Biochemist: The target is an HTH asnC-type domain-containing protein.

Target sequence: MTTSVKLDELDLDILRHLNTDARKSYRDIAREVKASISTVSNRIRRLEAEGVITGYAPLIDESKLGFDVMAVVGVEIHKGKLLDVQRRIAKDDRVTHVYDVTGEWDSIVVVRLRNTRELDAFIKRLGSMEYVENTYTQVVLNVVKEERRVLL

Starting minibinder: EREIEVPEEDFLDFLSLFHELVQAARANGLTREELRRMASSSDNRYLVLAFRNSRRPDADDGERRYTLVFYPVQ

This is the structural model for those sequences.
Amino acid sequence: MTTSVKLDELDLDILRHLNTDARKSYRDIAREVKASISTVSNRIRRLEAEGVITGYAPLIDESKLGFDVMAVVGVEIHKGKLLDVQRRIAKDDRVTHVYDVTGEWDSIVVVRLRNTRELDAFIKRLGSMEYVENTYTQVVLNVVKEERRVLL
Amino acid sequence: EREIEVPEEDFLDFLSLFHELVQAARANGLTREELRRMASSSDNRYLVLAFRNSRRPDADDGERRYTLVFYPVQ
Repeated sequence: MTTSVKLDELDLDILRHLNTDARKSYRDIAREVKASISTVSNRIRRLEAEGVITGYAPLIDESKLGFDVMAVVGVEIHKGKLLDVQRRIAKDDRVTHVYDVTGEWDSIVVVRLRNTRELDAFIKRLGSMEYVENTYTQVVLNVVKEERRVLL
Repeated sequence: EREIEVPEEDFLDFLSLFHELVQAARANGLTREELRRMASSSDNRYLVLAFRNSRRPDADDGERRYTLVFYPVQ
């Protein structure tokens, strides 16, 4: 990973406020970081343009939408087919994460589903994919922490 | 660890049974550690259920093998 974007302390302060509450007005952020509104606006626009800020989305409790089952799946993939299989798995909207990992498994996949019928179908579909040798599914008992935001 | 092979048509039933056990434990306020203790005796190792799908080695049509995996807990 290469971090070629140069960030100063003001950029980091702005990011900290957006990480806390992205609905904060530029006026409120500006007051708190002791900068003009135009400075904050220009910095945020640059952070977006440079890909430091990749987007904005609400944090949603998926269990309240009926997504009651989460699983972590180890996938063993035939040599030479890793990227092809991973890309196919990644196209499934129910899959939230696909990792290319070191260790016993070639890939770790995280999936969020409504019920065990959907999990059964997912596992069977995954096992039917060409070049998928072995899958190993652990059903998540409890989500102790789920956080995408990095503390700055 | 131990593995128990199950028929493909029964796989959903085992997933559902595991899910129901977890839901019942959570509804009664049981922690993950308490659930593990209930699933094993003081004389046995703790077991964590996982679900494996693998290629059957002696099948020529890509037939799949479905197993339940029990691990000792630390």

Structural biologist: All structures and binding outcomes here are computed predictions, not laboratory measurements.

Biochemist: What do binder mutations S16->D, F18->A, H19->D and A59->G do to binding?

Structural biologist: Improvement, as predicted, so this becomes the baseline. Binder positions 16 and 19 keep their contacts with target T116, and 59 stays off the interface. Trimming binder F18 removes packing against target V139 and L141, and binder R32 also leaves L141. However, binder R26 gains hydrogen bonds to the target backbone at D68, V140 and L141, which may outweigh those losses.

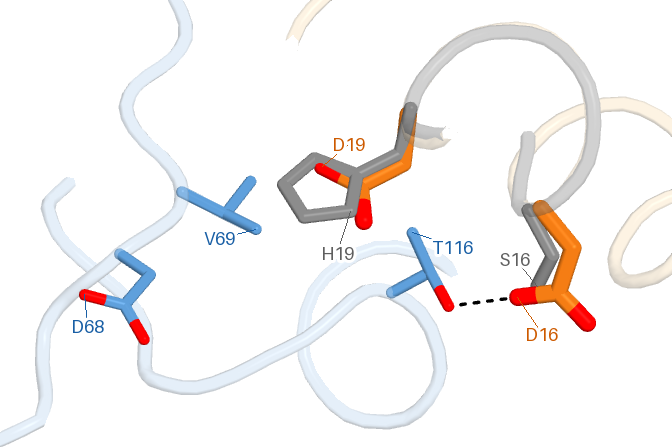
H19->D and S16->D near target D68, V69 and T116, with old side chains gray, new ones orange and target residues blue. The close-ups each come from a single predicted structure, whose polar contacts are dashed; a bond that most other predictions lack is treated as absent in the text.

Biochemist: Can F11->L, A50->G and N53->S be regarded as beneficial?

Structural biologist: Yes, they are predicted to help, and they carry forward. Binder L11 covers target I123 and K124 as phenylalanine did, and S53 retains backbone pairing with target T135. Binder G50 only grazes target Y136, and binder R55 loses its backbone bond to target E133, so the contacts don't explain the gain.

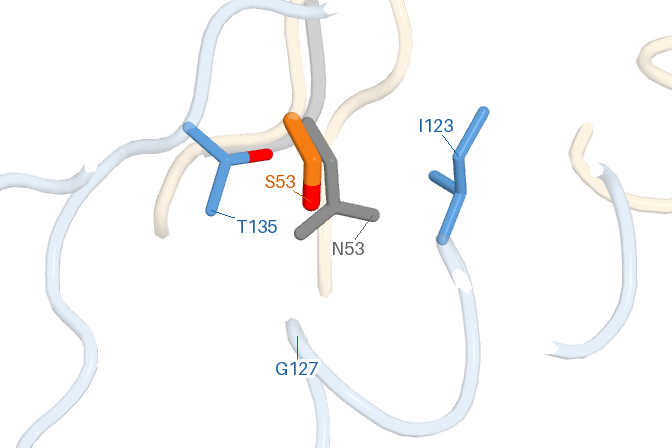
N53->S beside target I123, G127 and T135.

Biochemist: Is the design with L12->Y, F51->H and R55->Q stronger or weaker than the baseline?

Structural biologist: Far weaker in the prediction, with no reliable placement. In the baseline, binder L12 lies against target T116, R117 and D120, F51 pairs with target T137, and R55 forms a salt bridge with target E133. Crowding at 12, polarity at 51 or lost charge at 55 could each contribute.

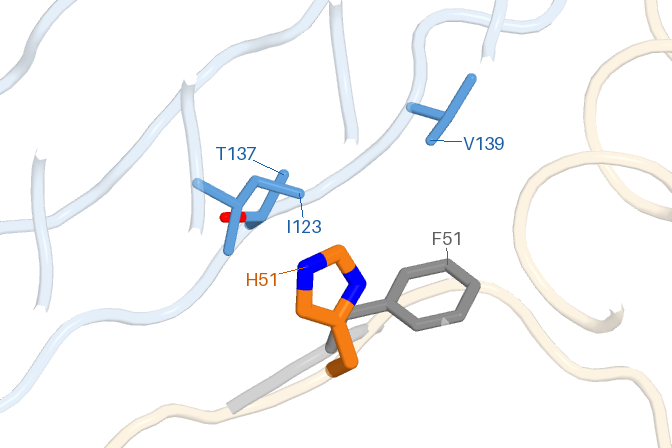
F51->H near target I123, T137 and V139.

Biochemist: How would you sum up L21->A, V22->A and N28->R?

Structural biologist: A predicted improvement, and the new baseline. Binder A22 still rests on target L141, A21 brushes it, and R28 makes no lasting contact. Binder A18 now reaches target V139, and R26 meets target N142. Smaller side chains may let the helix settle closer.

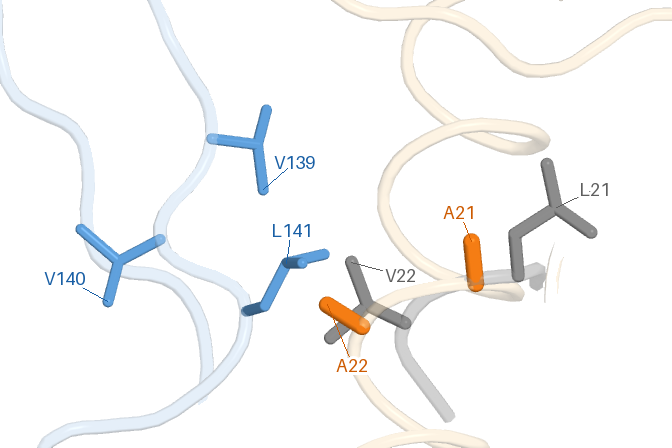
V22->A and L21->A beside target V139, V140 and L141.

Biochemist: Do A18->R, A22->V, R64->M and Y66->L benefit engagement?

Structural biologist: No, they are predicted to be very detrimental. Binder R64 donates hydrogen bonds to the target backbone at G127, V132 and E133, which methionine's side chain cannot do. Binder R18 also brings charge near hydrophobic target V139. Both are plausible causes, while contacts at binder positions 22 and 66 change little.

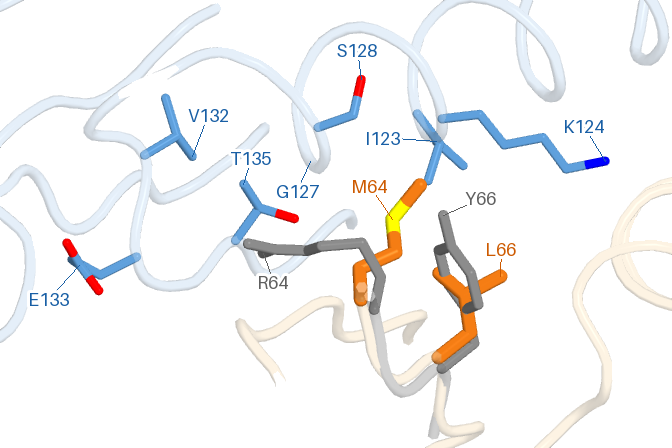
R64->M and Y66->L near target I123, K124, G127, V132 and E133.

Biochemist: Stronger or weaker with L11->R, S54->H and V69->S?

Structural biologist: Much weaker, as modelled, and the binding arrangement is uncertain. In the baseline, binder L11 leans on target K124 and binder V69 on target Y136, while S54 hardly engages. Arginine may repel the lysine, and serine offers the aromatic ring less nonpolar surface.

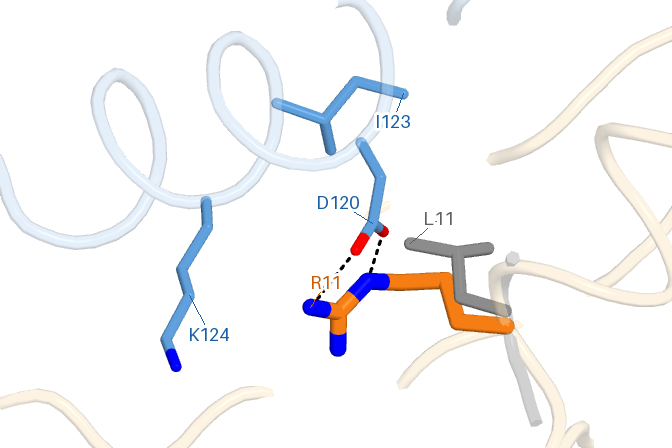
L11->R beside target D120, I123 and K124.

Biochemist: What is the verdict on F14->A with S54->V?

Structural biologist: Decline, by prediction. Binder position 54 skims target E133 and N134 either way, and binder R55 even regains its backbone bond to E133. Binder F14 has no stable target contact, so its ring may instead support the binder's own fold.

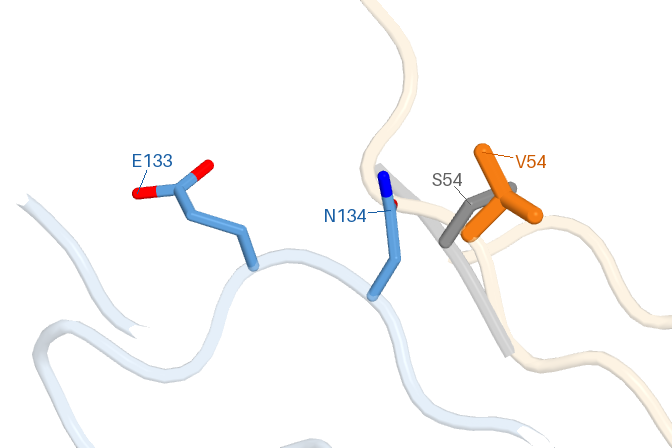
S54->V beside target E133 and N134.

Biochemist: Is S54->V beneficial when paired with Y71->E?

Structural biologist: Yes, predicted binding improves, and both join the baseline. Binder V54 remains marginal, and neither residue at 71 holds the target, but binder R55 gains backbone hydrogen bonds with target E133 and N134. Since both designs contain V54, the difference lies in keeping F14, adding E71, or both.

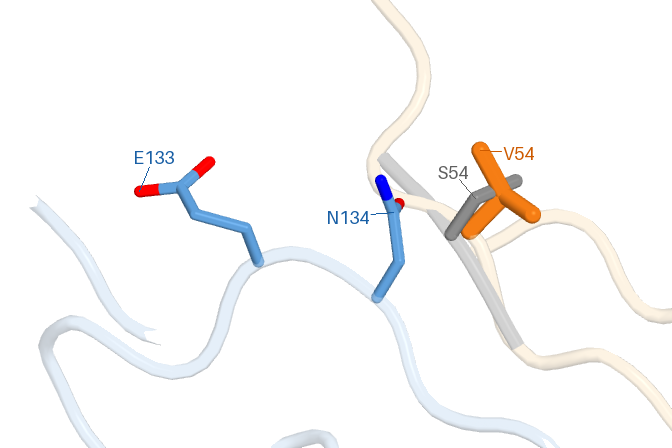
S54->V with target E133 and N134.

Biochemist: Do R26->W, S53->T and R64->T make a stronger or weaker binder?

Structural biologist: Weaker, the prediction says. Binder W26 still touches target N142 but loses the bonds to the target backbone at D68 and L141. Binder T64 keeps only its bond to target G127, and the salt bridge from binder R55 disappears. Binder T53 adds a hydrogen bond to target T135, apparently too little compensation.

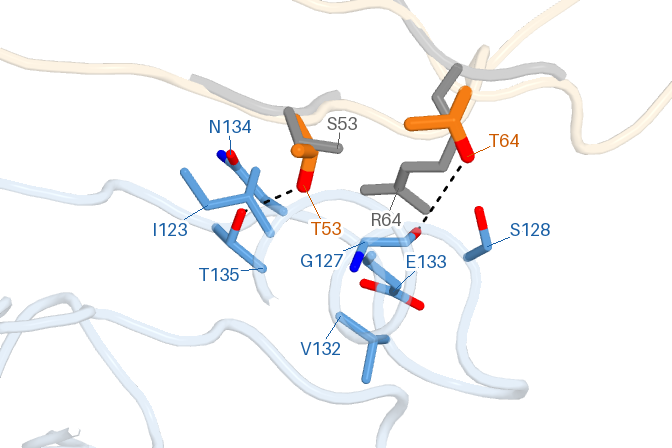
S53->T and R64->T near target G127, V132, E133 and T135.

Biochemist: Briefly, what follows from L15->Y, D16->S and G50->N?

Structural biologist: A steep predicted decline, without a trustworthy pose. Baseline binder L15 nestles among target T116, L119, D120 and I123, where tyrosine may not fit. Serine at 16 bonds to target T116 in the starting design, making it less suspect, but asparagine at 50 could disturb the binder's strand.

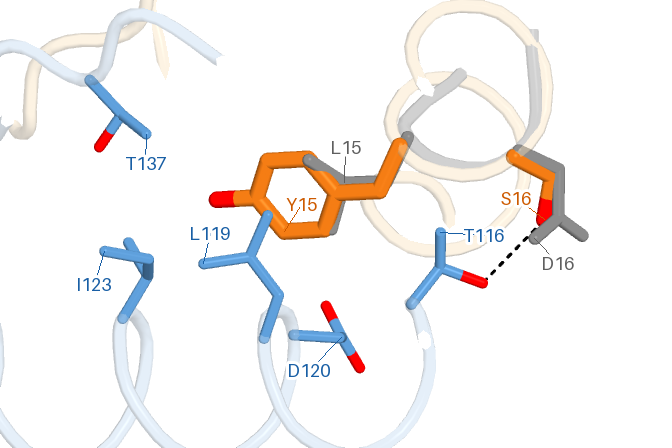
L15->Y and D16->S near target T116, L119, D120 and I123.

Biochemist: Would you call L12->I, L15->H and D16->G beneficial?

Structural biologist: No, the computed effect is detrimental. Binder I12 keeps target D120 but loses T116 and R117. Binder H15 and G16 also give up packing and a hydrogen bond, respectively, at target T116. New hydrogen bonds, from binder H15 to target D120 and binder D19 to target T116, seem not to replace that coverage.

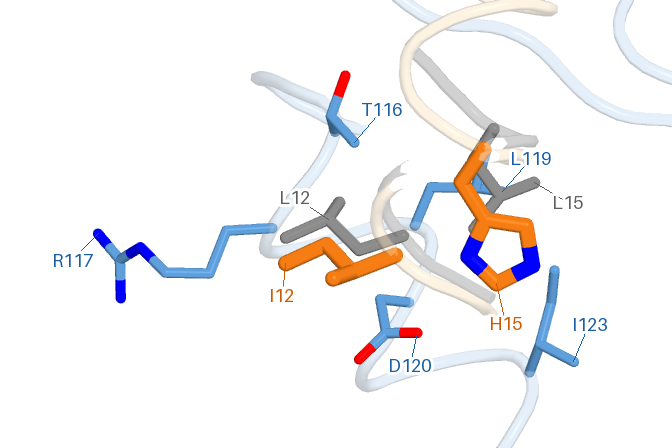
L15->H and L12->I beside target T116, R117, L119, D120 and I123.

Biochemist: How does the design with L12->Y, A22->Y, R55->M and Y66->E compare in strength?

Structural biologist: It is expected to be far weaker, and no dependable complex emerges. Methionine cannot preserve the salt bridge to target E133, and the tyrosines may crowd target D120 and L141, where smaller residues fit. Baseline binder Y66 only brushes target I123 and K124, leaving its role unclear.

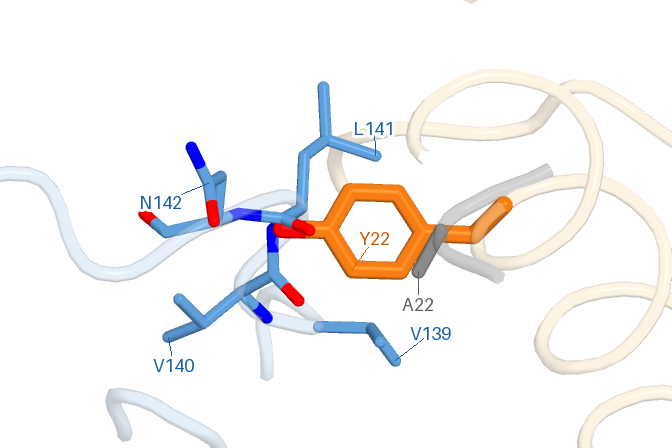
A22->Y, laid onto the earlier design's pose, near target V139, V140, L141 and N142.

Biochemist: What is the short verdict on A18->F, L49->M and R55->Y?

Structural biologist: A large computed decline. Binder Y55 keeps backbone pairing with target E133 but loses the salt bridge and the bond to target N134. Binder M49 gains a backbone bond to target Y136, and F18 adds packing on target L141, yet binder R26 releases target D68. Bulk at 18 may hinder that arginine's reach.

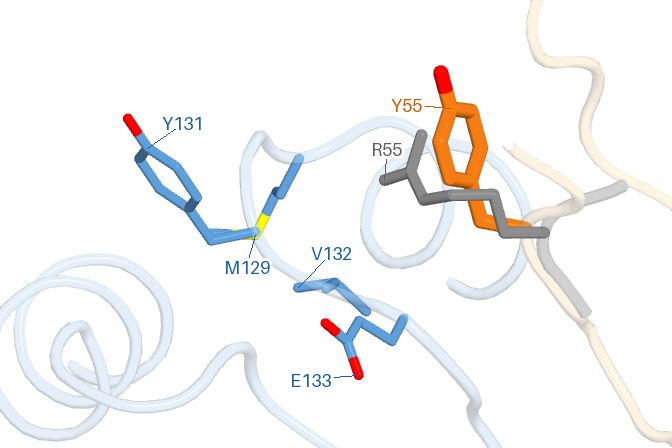
R55->Y near target M129, Y131, V132 and E133.

Biochemist: Are A24->L, E71->Y and V73->L helpful?

Structural biologist: No, they lower predicted binding. None of these positions steadily contacts the target before or after, although binder R26 again loses target D68. The effect is presumably indirect. It fits a preference for glutamate at 71 without isolating it.

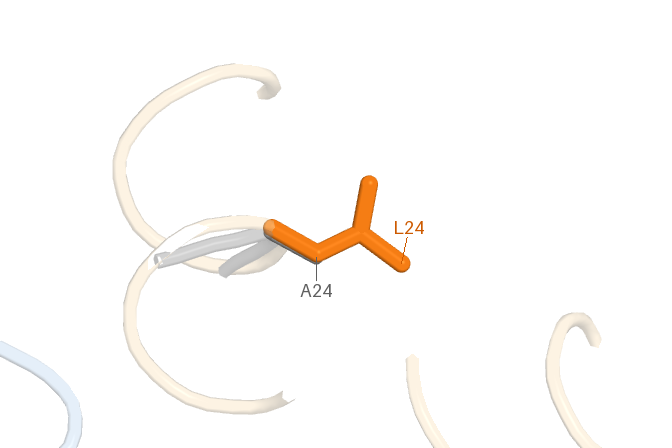
A24->L, with no target residue close enough to draw.

Biochemist: Is binding stronger or weaker with L11->N, S53->H and V69->M?

Structural biologist: Much weaker by prediction, with no convincing docking. Asparagine offers less nonpolar surface to target I123 and K124, histidine may crowd the pairing with target T135, and methionine may fit target Y136 differently from valine. Their effects cannot be separated.

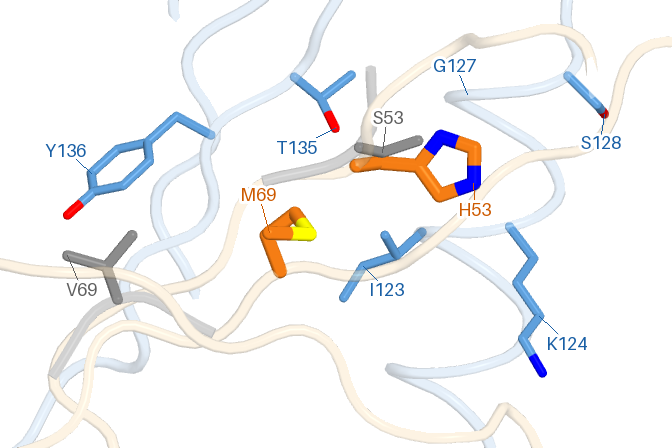
S53->H and V69->M near target I123, G127, T135 and Y136.

Biochemist: In brief, what is the consequence of L11->F, S53->G and R55->N?

Structural biologist: A sharp predicted decline. Binder F11 and G53 keep their predecessors' contacts. Binder N55 bonds to the target backbone at G127 and V132 but lacks the salt bridge, while binder R64 loses its bonds to target V132 and E133. Disruption of this arginine network is a plausible cause.

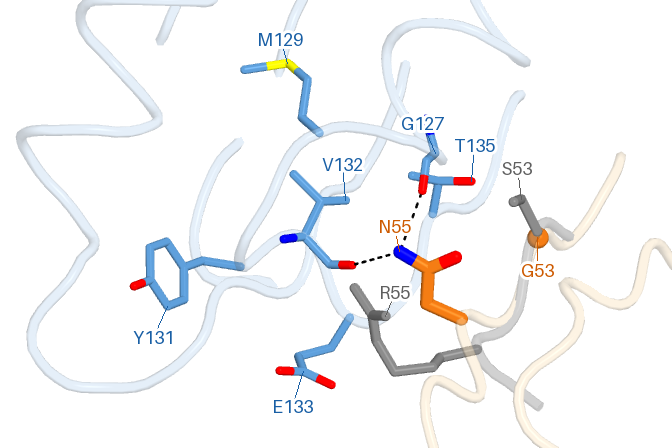
R55->N and S53->G near target G127, V132, E133 and T135.

Biochemist: Which design is best overall?

Structural biologist: The baseline reached with S54->V and Y71->E, which is predicted to bind far better than the start. It also carries F11->L, S16->D, F18->A, H19->D, L21->A, V22->A, N28->R, A50->G, N53->S and A59->G.

Its sequence: EREIEVPEEDLLDFLDLADEAAQAARARGLTREELRRMASSSDNRYLVLGFRSVRRPDGDDGERRYTLVFEPVQ

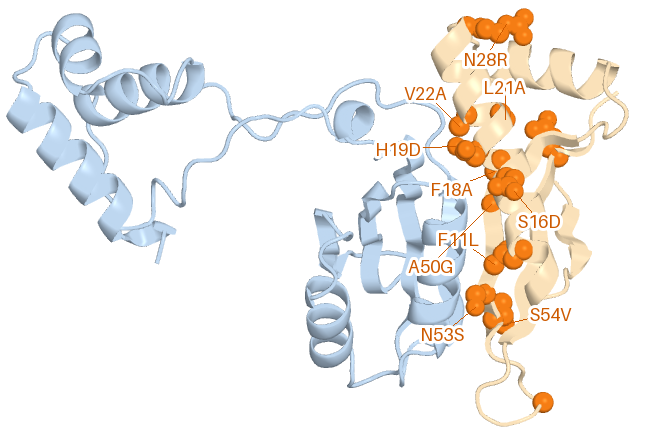
The final complex, with the target pale blue, the binder pale orange and side chains that differ from the start as orange spheres.

Biochemist: What does this target want from a binder?

Structural biologist: The mutations come in groups, so individual preferences are inferences. The predictions favor leucines at binder positions 11, 12 and 15 against the target helix from T116 to K124, with aspartates at 16 and 19 beside target T116. Small residues at binder positions 18 and 22 suit target V139 and L141.

Binder F51, S53 and R55 pair backbone to backbone with target T137, T135 and E133, while binder R52 and V69 cover target Y136. Three binder arginines appear valuable: R55 for its salt bridge, and R26 and R64 for reaching target backbone carbonyls.

The predictions disfavor designs that replace those arginines, put polar groups or tyrosine in place of the leucines, or add bulk at 18 and 22. Even binder residues outside the interface, such as F14 and E71, appear worth keeping.